# Antibody variants against the core-binding domain of XerD

A lysine on one of the target's helices lies at the centre of this site, surrounded by the antibody's tyrosines and paired with a glutamate from each chain. The target is the core-binding domain of the tyrosine recombinase XerD from Rickettsia conorii, and the binder is an antibody Fv.

Target sequence: MGFIAQFLEMLLAERALSKNSILSYKRDLFDFQNYLAKHKLSELNITTENIRDWIEYLASNDLQARSINRKISTIKSYYEFLI

Starting design: VH: QVQLVQSGAEVKKPGSSVKVSCKASGYTFTKYYLSWVRQAPGQGLEYLGYIFPRNGKTLYNDKFKGRVTITADKSTSTAYMELSSLRSEDTAVYYCAREPNLTGADQEYVWGQGTMVTVSS VL: DVVMTQSPLSLPVTLGQPASISCRSSQSVVSGDGDTHLYWFQQRPGQSPRRLIYKASNRDSGVPDRFSGSGSGTDFTLKISRVEAEDVGVYYCMQALYFPETFGQGTKLEIK

Folding the sequences together gives this model.
Amino acid sequence: MGFIAQFLEMLLAERALSKNSILSYKRDLFDFQNYLAKHKLSELNITTENIRDWIEYLASNDLQARSINRKISTIKSYYEFLI
Amino acid sequence: QVQLVQSGAEVKKPGSSVKVSCKASGYTFTKYYLSWVRQAPGQGLEYLGYIFPRNGKTLYNDKFKGRVTITADKSTSTAYMELSSLRSEDTAVYYCAREPNLTGADQEYVWGQGTMVTVSS
Amino acid sequence: DVVMTQSPLSLPVTLGQPASISCRSSQSVVSGDGDTHLYWFQQRPGQSPRRLIYKASNRDSGVPDRFSGSGSGTDFTLKISRVEAEDVGVYYCMQALYFPETFGQGTKLEIK
């Protein structure tokens, strides 16, 4: 069981989020994990530079600012959970 | 249409370096990882590493770390791979490839025509 | 590195007959979202590789429907339902979940 699965279970149990919201968080987190895997980065040792580079990658691939901001918010919530 | 055109064949001596170019066209060069893969005569494929041209970030297969340098020139949409301290076992066809993006769009994996590098004493 | 092992390495086939190529990975190539990062490439004699199958079972555009991919976890199969002369070449599986991407040894398909 990975940390993402634990986070999603927490969101479902403690925040009563809709099924569509959980699916959106899940997609955002796994997209982030795929990016980390491509760059051989550990999710437990992420730097500010790594996040900046990730945002630049998303912008390079024509994601709208709204979508990028949602993904950032998801990642922030995830890392708050891990602390 | 996506196209990758590589520089011509090279013959090199052991201990020297080679730099192969890969000129991209038909897509936005800065949106996609560009990677290098080699194939020794009669052998399989071996991944060398990649570059993300937007910011120049690279990652190299540990087998080649220290000998491989991958660069990109955004103004000419051209990537380069340099292999130093050449040995006879580096004799291979070197391919550049444009990888699908990571955001889930199923875009083609496009290969260059290959560049034969022969290392002989 | 994830080791990809193909079998057979040499595959002589009669025209019109089926062909089957196996690929095994040393660890799962399925990411947490359920995506399978397993790809099949074809390399015709004297040509660059061409991707046939992505994410284990999806054909690329322009790939004939006689090609199909299947499998999960660590065991994968590429099938050609009826081999044609143009199918001669070397077939590679590749994983792309863990850097560096790694290829199988290749399977040389020949018409006998």

Every structure here is predicted, and every outcome comes from comparing modelled interfaces, not from measurement. Antibody residues are labelled heavy or light and numbered sequentially along each chain. Each step makes one change to the reference, meaning the best design so far.

## Step 1: heavy Tyr50Asp

For heavy Tyr50Asp, the prediction is that binding worsens greatly. In the starting design, this CDR-H2 tyrosine lies against target Lys38 and hydrogen-bonds to its backbone. Aspartate might seem a natural partner for lysine, but it is probably too short to replace either contact. The variant cannot be placed reliably on the target, and tyrosine stays.

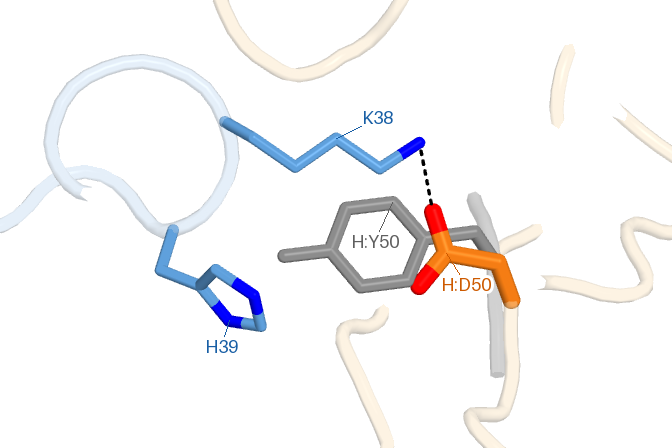
Heavy Tyr50Asp beside target Lys38 and His39, with the old side chain in gray, the new one in orange and target residues in blue. Only one of the repeated predictions is pictured each time, with dashes for its possible hydrogen bonds; the text follows the consensus of the predictions, so the two can differ.

## Step 2: heavy Tyr33Gln

With heavy Tyr33Gln applied, predicted binding is sharply reduced. The CDR-H1 tyrosine rests against target Lys38, His39 and Tyr57 and hydrogen-bonds to the histidine. Glutamine can form hydrogen bonds but lacks the broad ring, which likely explains the loss. Its own contacts are uncertain, and the change is dropped.

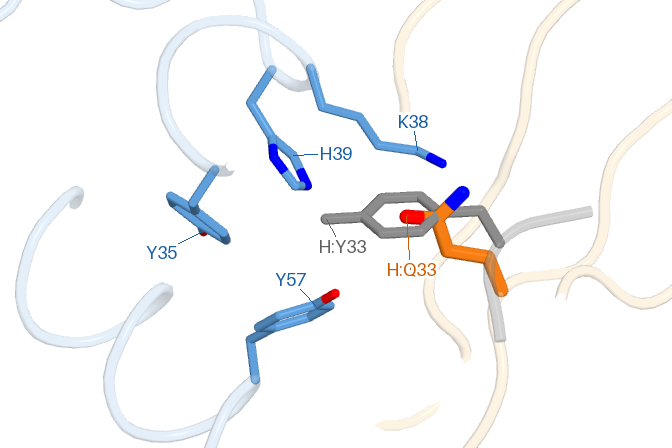
Heavy Tyr33Gln with target Tyr35, Lys38, His39 and Tyr57.

## Step 3: heavy Tyr50Gln

When heavy Tyr50Gln is present, the antibody's hold is expected to loosen. No dependable binding arrangement emerges, though the penalty is smaller than with aspartate. Both results suggest that target Lys38 is better served by tyrosine's ring and far-reaching hydroxyl, so the reference stands.

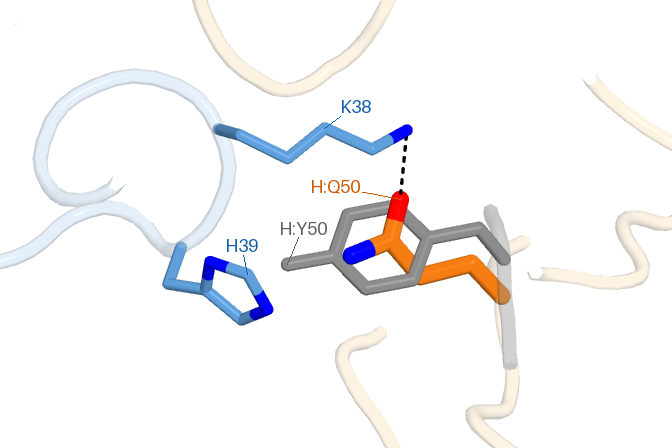
Heavy Tyr50Gln with target Lys38 and His39.

## Step 4: heavy Leu59Asn

The heavy Leu59Asn variant is predicted to perform worse than the reference. This CDR-H2 leucine presses against target His39, and the smaller, polar asparagine presumably covers that ring less well. The modelled complex is too uncertain to confirm this, and leucine is retained.

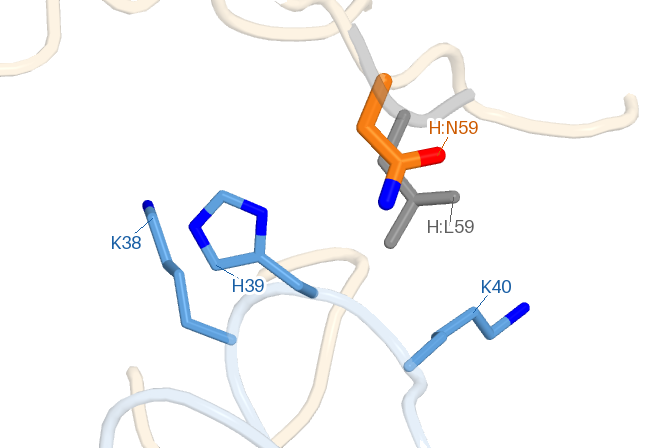
Heavy Leu59Asn with target Lys38, His39 and Lys40.

## Step 5: heavy Lys57Asn

The computed consequence of heavy Lys57Asn is weaker binding. The lysine reaches from CDR-H2 to form salt bridges with target Glu49 and Asp53. Asparagine has neither the charge nor the length for this acidic patch, a plausible cause even though the variant's placement is unresolved. Lysine stays.

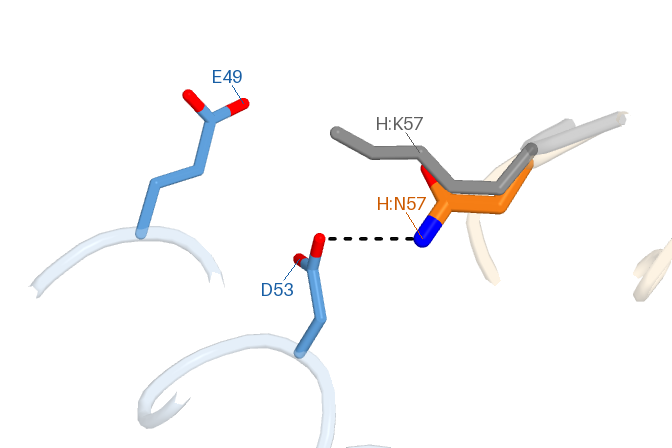
Heavy Lys57Asn with target Glu49 and Asp53.

## Step 6: heavy Tyr109Glu

With heavy Tyr109Glu applied, binding is predicted to fall. This CDR-H3 tyrosine has no consistent contact with the target, and the variant has no trustworthy docked position, so contacts do not explain the result. The ring may support the loop's shape. The starting design remains the reference.

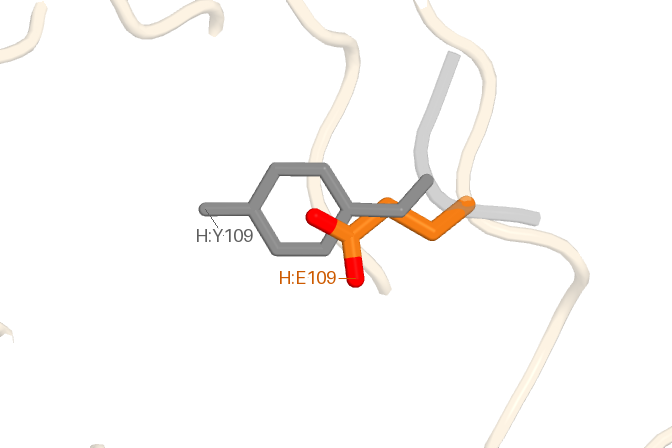
Heavy Tyr109Glu, with no target residue close enough to draw.

## Step 7: heavy Arg54His

With heavy Arg54His present, the modelled hold on the target stays about the same. The CDR-H2 arginine lies along target Glu56 and forms a salt bridge with it, whereas histidine sits against target Ser60. One contact appears to make up for the other, which suggests the charge is dispensable. The change is not carried forward.

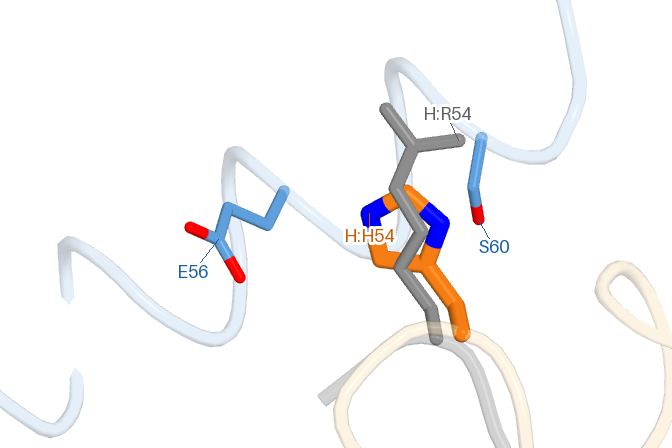
Heavy Arg54His with target Glu56 and Ser60.

## Step 8: heavy Arg54Tyr

The heavy Arg54Tyr variant performs better than the reference in the prediction. Tyrosine gives up the salt bridge but contacts both target Glu56 and Ser60, which lie a helical turn apart. Nearby, heavy Phe52 also gains contact with target Ser60. A large ring spanning this stretch of helix seems to be worth more than the charge pair, and this variant becomes the reference.

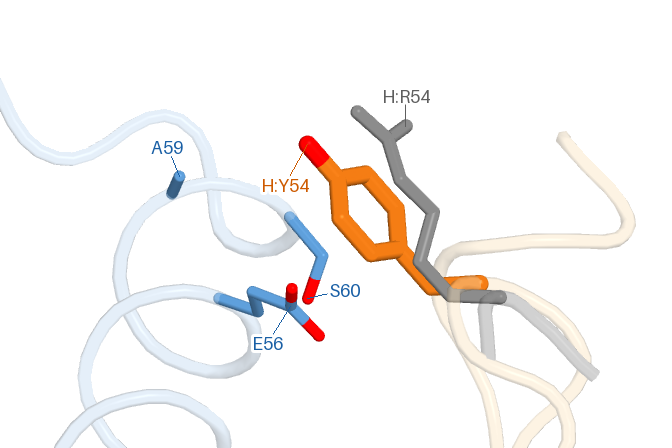
Heavy Arg54Tyr with target Glu56, Ala59 and Ser60.

## Step 9: light Gly32Leu

For light Gly32Leu, computed binding worsens. The CDR-L1 glycine only grazes target Phe30, while leucine settles against it, and light Asp33 no longer sits near the like charge of target Asp31. Both shifts look helpful, so the contacts do not account for the loss. Glycine may permit a loop shape that leucine strains, and it is kept.

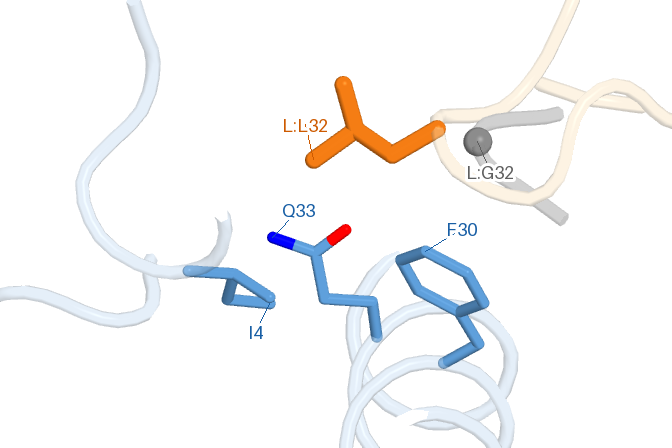
Light Gly32Leu with target Ile4, Phe30 and Gln33.

## Step 10: heavy Leu59Phe

With heavy Leu59Phe applied, expected binding is greatly reduced. Phenylalanine is hydrophobic like leucine, but its rigid ring may be too bulky for the space beside target His39. The variant has no well-defined bound arrangement in which to check this. Together with the asparagine result, it suggests that both size and polarity matter, and leucine stays.

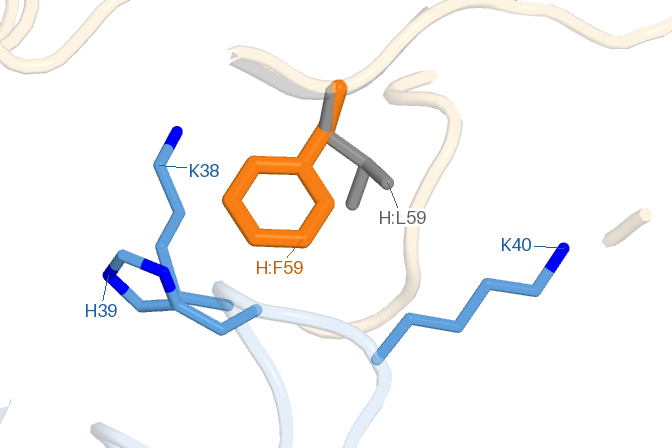
Heavy Leu59Phe laid onto the earlier design's pose, with target Lys38, His39 and Lys40.

## Step 11: heavy Thr30Gln

Provided heavy Thr30Gln is present, the antibody's hold is predicted to tighten. The CDR-H1 threonine just brushes target Ser60, and glutamine makes no lasting contact, so there is no direct explanation. Light Asp33 loses its closeness to target Asp31, but that also happens in step 9, where the variant fares worse. The change joins heavy Tyr54 in the reference.

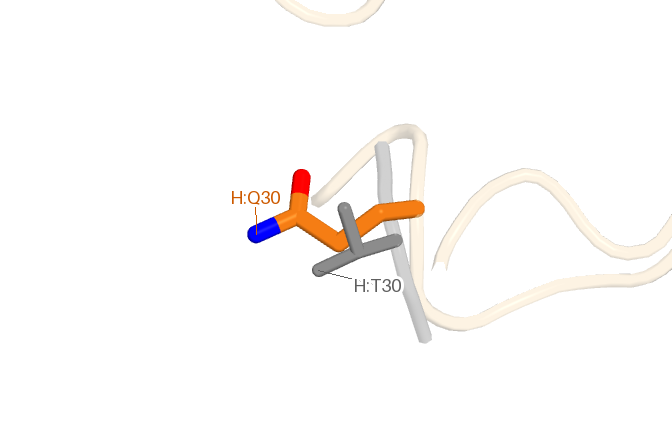
Heavy Thr30Gln, with no target residue near enough to show.

## Step 12: heavy Tyr54Asn

The heavy Tyr54Asn variant is computed to perform worse than the reference. Asparagine keeps the contact with target Ser60 but loses Glu56, and heavy Phe52 no longer rests on the serine. This fits the idea that the position needs a side chain broad enough to cover both target residues. Tyrosine is retained.

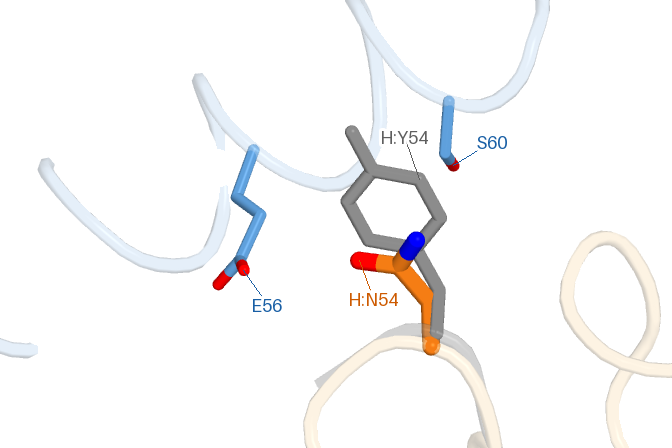
Heavy Tyr54Asn with target Glu56 and Ser60.

## Step 13: heavy Leu102Pro

The predicted consequence of heavy Leu102Pro is much weaker binding. The CDR-H3 leucine nestles among target Tyr35, Lys38 and Tyr57. Proline touches the same residues, and heavy Thr103 even gains a hydrogen bond to target Tyr57, so the contacts alone do not explain the drop. Proline may fill the space less fully or constrain the loop's backbone. The change is discarded.

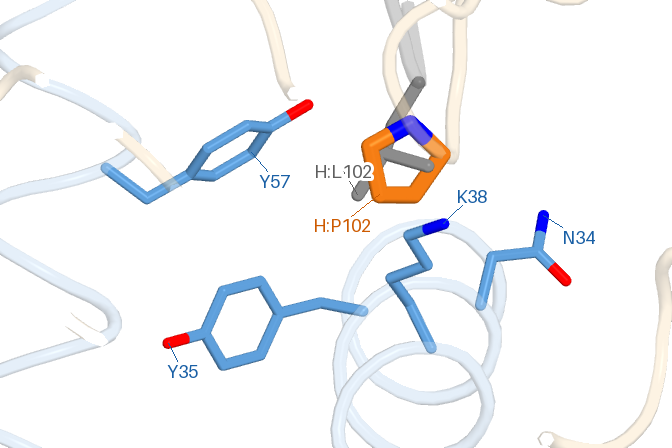
Heavy Leu102Pro with target Asn34, Tyr35, Lys38 and Tyr57.

## Step 14: heavy Leu59Asn

With heavy Leu59Asn applied to a reference that now carries heavy Gln30 and Tyr54, modelled binding falls steeply. Asparagine only skims target Lys38, His39 and Lys40, where leucine makes firm contact with the histidine. This supports the reading that a fitted nonpolar side chain suits the spot, and leucine stays.

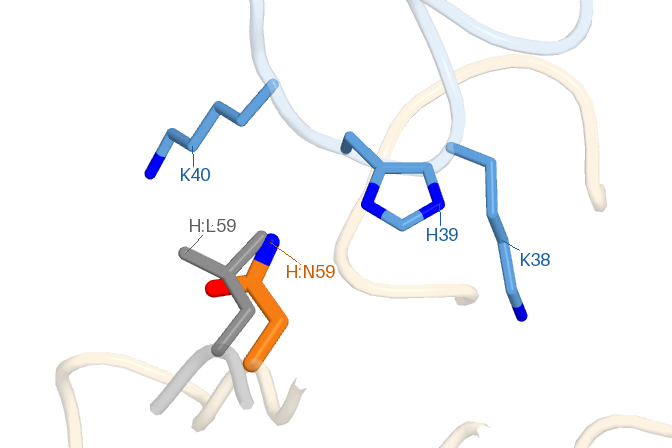
Heavy Leu59Asn beside target Lys38, His39 and Lys40.

## Step 15: heavy Tyr54Arg

When heavy Tyr54Arg restores the starting residue, the hold on the target is expected to loosen greatly. The ring that spans target Glu56 and Ser60 is gone, and the antibody's position becomes uncertain. Heavy Gln30 apparently cannot compensate, so the reference is unchanged.

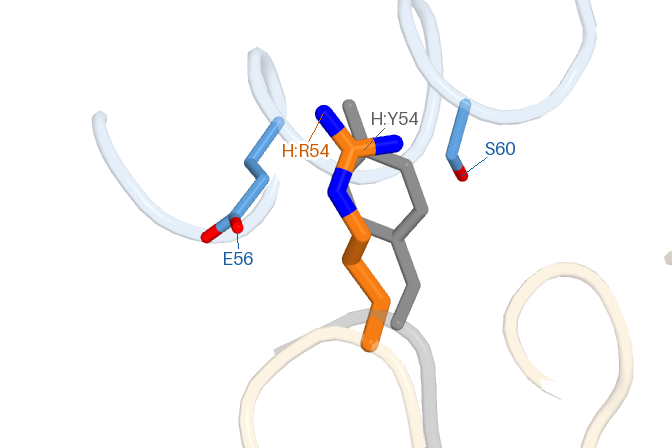
Heavy Tyr54Arg with target Glu56 and Ser60.

## Step 16: heavy Thr103Asn

The heavy Thr103Asn variant is predicted to outperform the reference. This CDR-H3 threonine lightly touches target Tyr57 and Asn61, while asparagine makes equally faint contact with target Asp31 and Asn34. An amide may suit those polar neighbours or the loop's shape, but such slight contacts leave the cause open. The variant becomes the reference.

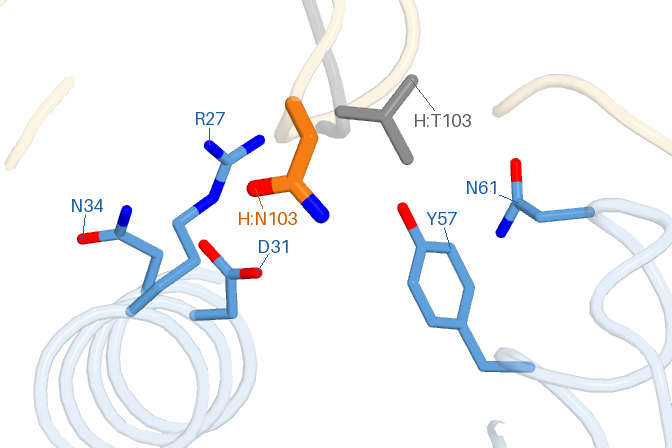
Heavy Thr103Asn with target Arg27, Asp31, Asn34, Tyr57 and Asn61.

## Step 17: heavy Tyr54Arg

For heavy Tyr54Arg, now alongside heavy Asn103, predicted binding worsens. Arginine hydrogen-bonds to target Ser60 but does not recover its original salt bridge with target Glu56. Heavy Phe52 loses its contact with the serine, and light Asp33 comes near the like-charged target Asp31. Poorer coverage of the helix is again a likely cause, and tyrosine stays.

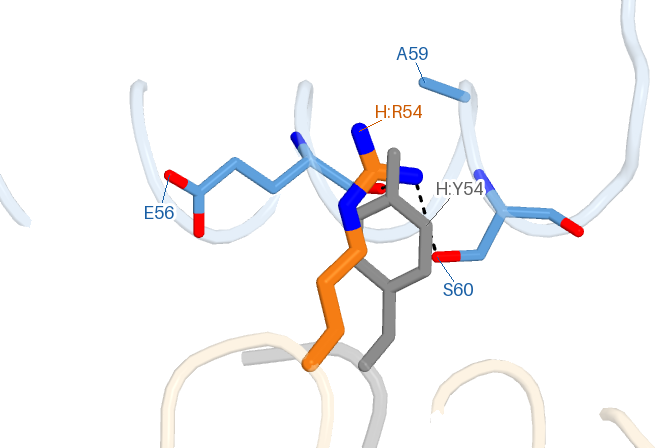
Heavy Tyr54Arg with target Glu56, Ala59 and Ser60.

## Step 18: heavy Lys31Arg

With heavy Lys31Arg applied, computed binding is roughly maintained. Either residue forms a salt bridge from CDR-H1 to target Asp62, and arginine adds a hydrogen bond to the backbone of target Ser60. The extra bond brings no clear gain, perhaps because it merely replaces one to water. The reference keeps lysine.

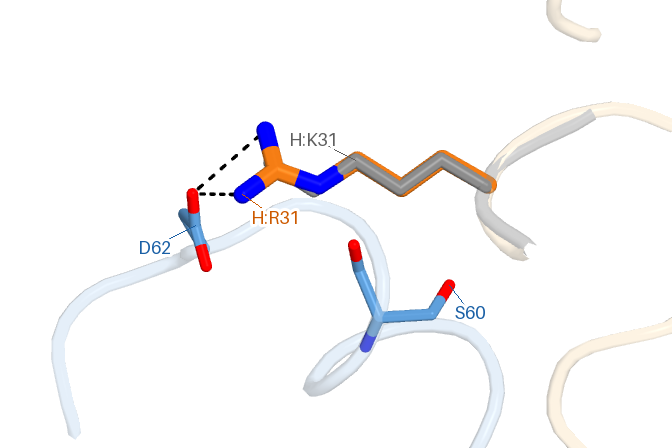
Heavy Lys31Arg with target Ser60 and Asp62.

## Heavy Thr30Gln, Arg54Tyr and Thr103Asn together

The best design of the series is the reference from step 16, which carries these three changes. Its predicted binding is far better than that of the starting design, and its interface is modelled with moderate confidence.

Final design: VH: QVQLVQSGAEVKKPGSSVKVSCKASGYTFQKYYLSWVRQAPGQGLEYLGYIFPYNGKTLYNDKFKGRVTITADKSTSTAYMELSSLRSEDTAVYYCAREPNLNGADQEYVWGQGTMVTVSS VL: DVVMTQSPLSLPVTLGQPASISCRSSQSVVSGDGDTHLYWFQQRPGQSPRRLIYKASNRDSGVPDRFSGSGSGTDFTLKISRVEAEDVGVYYCMQALYFPETFGQGTKLEIK

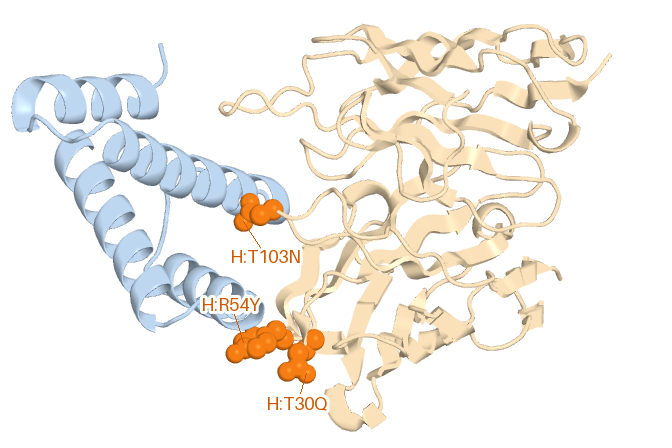
The whole final complex, with the target in pale blue, the antibody in pale orange and side chains that differ from the start as orange spheres.

## What the target wants from a binder

The predictions favor aromatic and nonpolar side chains around target Lys38, His39 and Tyr57. Heavy Tyr33 and Tyr50 supply rings that also form hydrogen bonds, while heavy Leu59 and Leu102 add close nonpolar contact. Heavy Glu99 and light Glu101 pair with the charge of target Lys38, although no step tests them.

Along the helix bearing target Glu56 and Ser60, the favored residue at heavy 54 is tyrosine, which covers both, with heavy Phe52 beside it. Positive charge appears to suit heavy 57, facing target Asp53, and heavy 31, where lysine and arginine serve target Asp62 about equally. Glutamine at heavy 30 and asparagine at heavy 103 are also favored, for reasons the contacts leave unclear.

The predictions argue against replacing the central tyrosines with smaller polar residues, putting asparagine or phenylalanine at heavy 59, or placing proline at heavy 102. They also favor keeping heavy Tyr109 and light Gly32: a residue with little target contact can still matter, and an added contact need not improve predicted binding.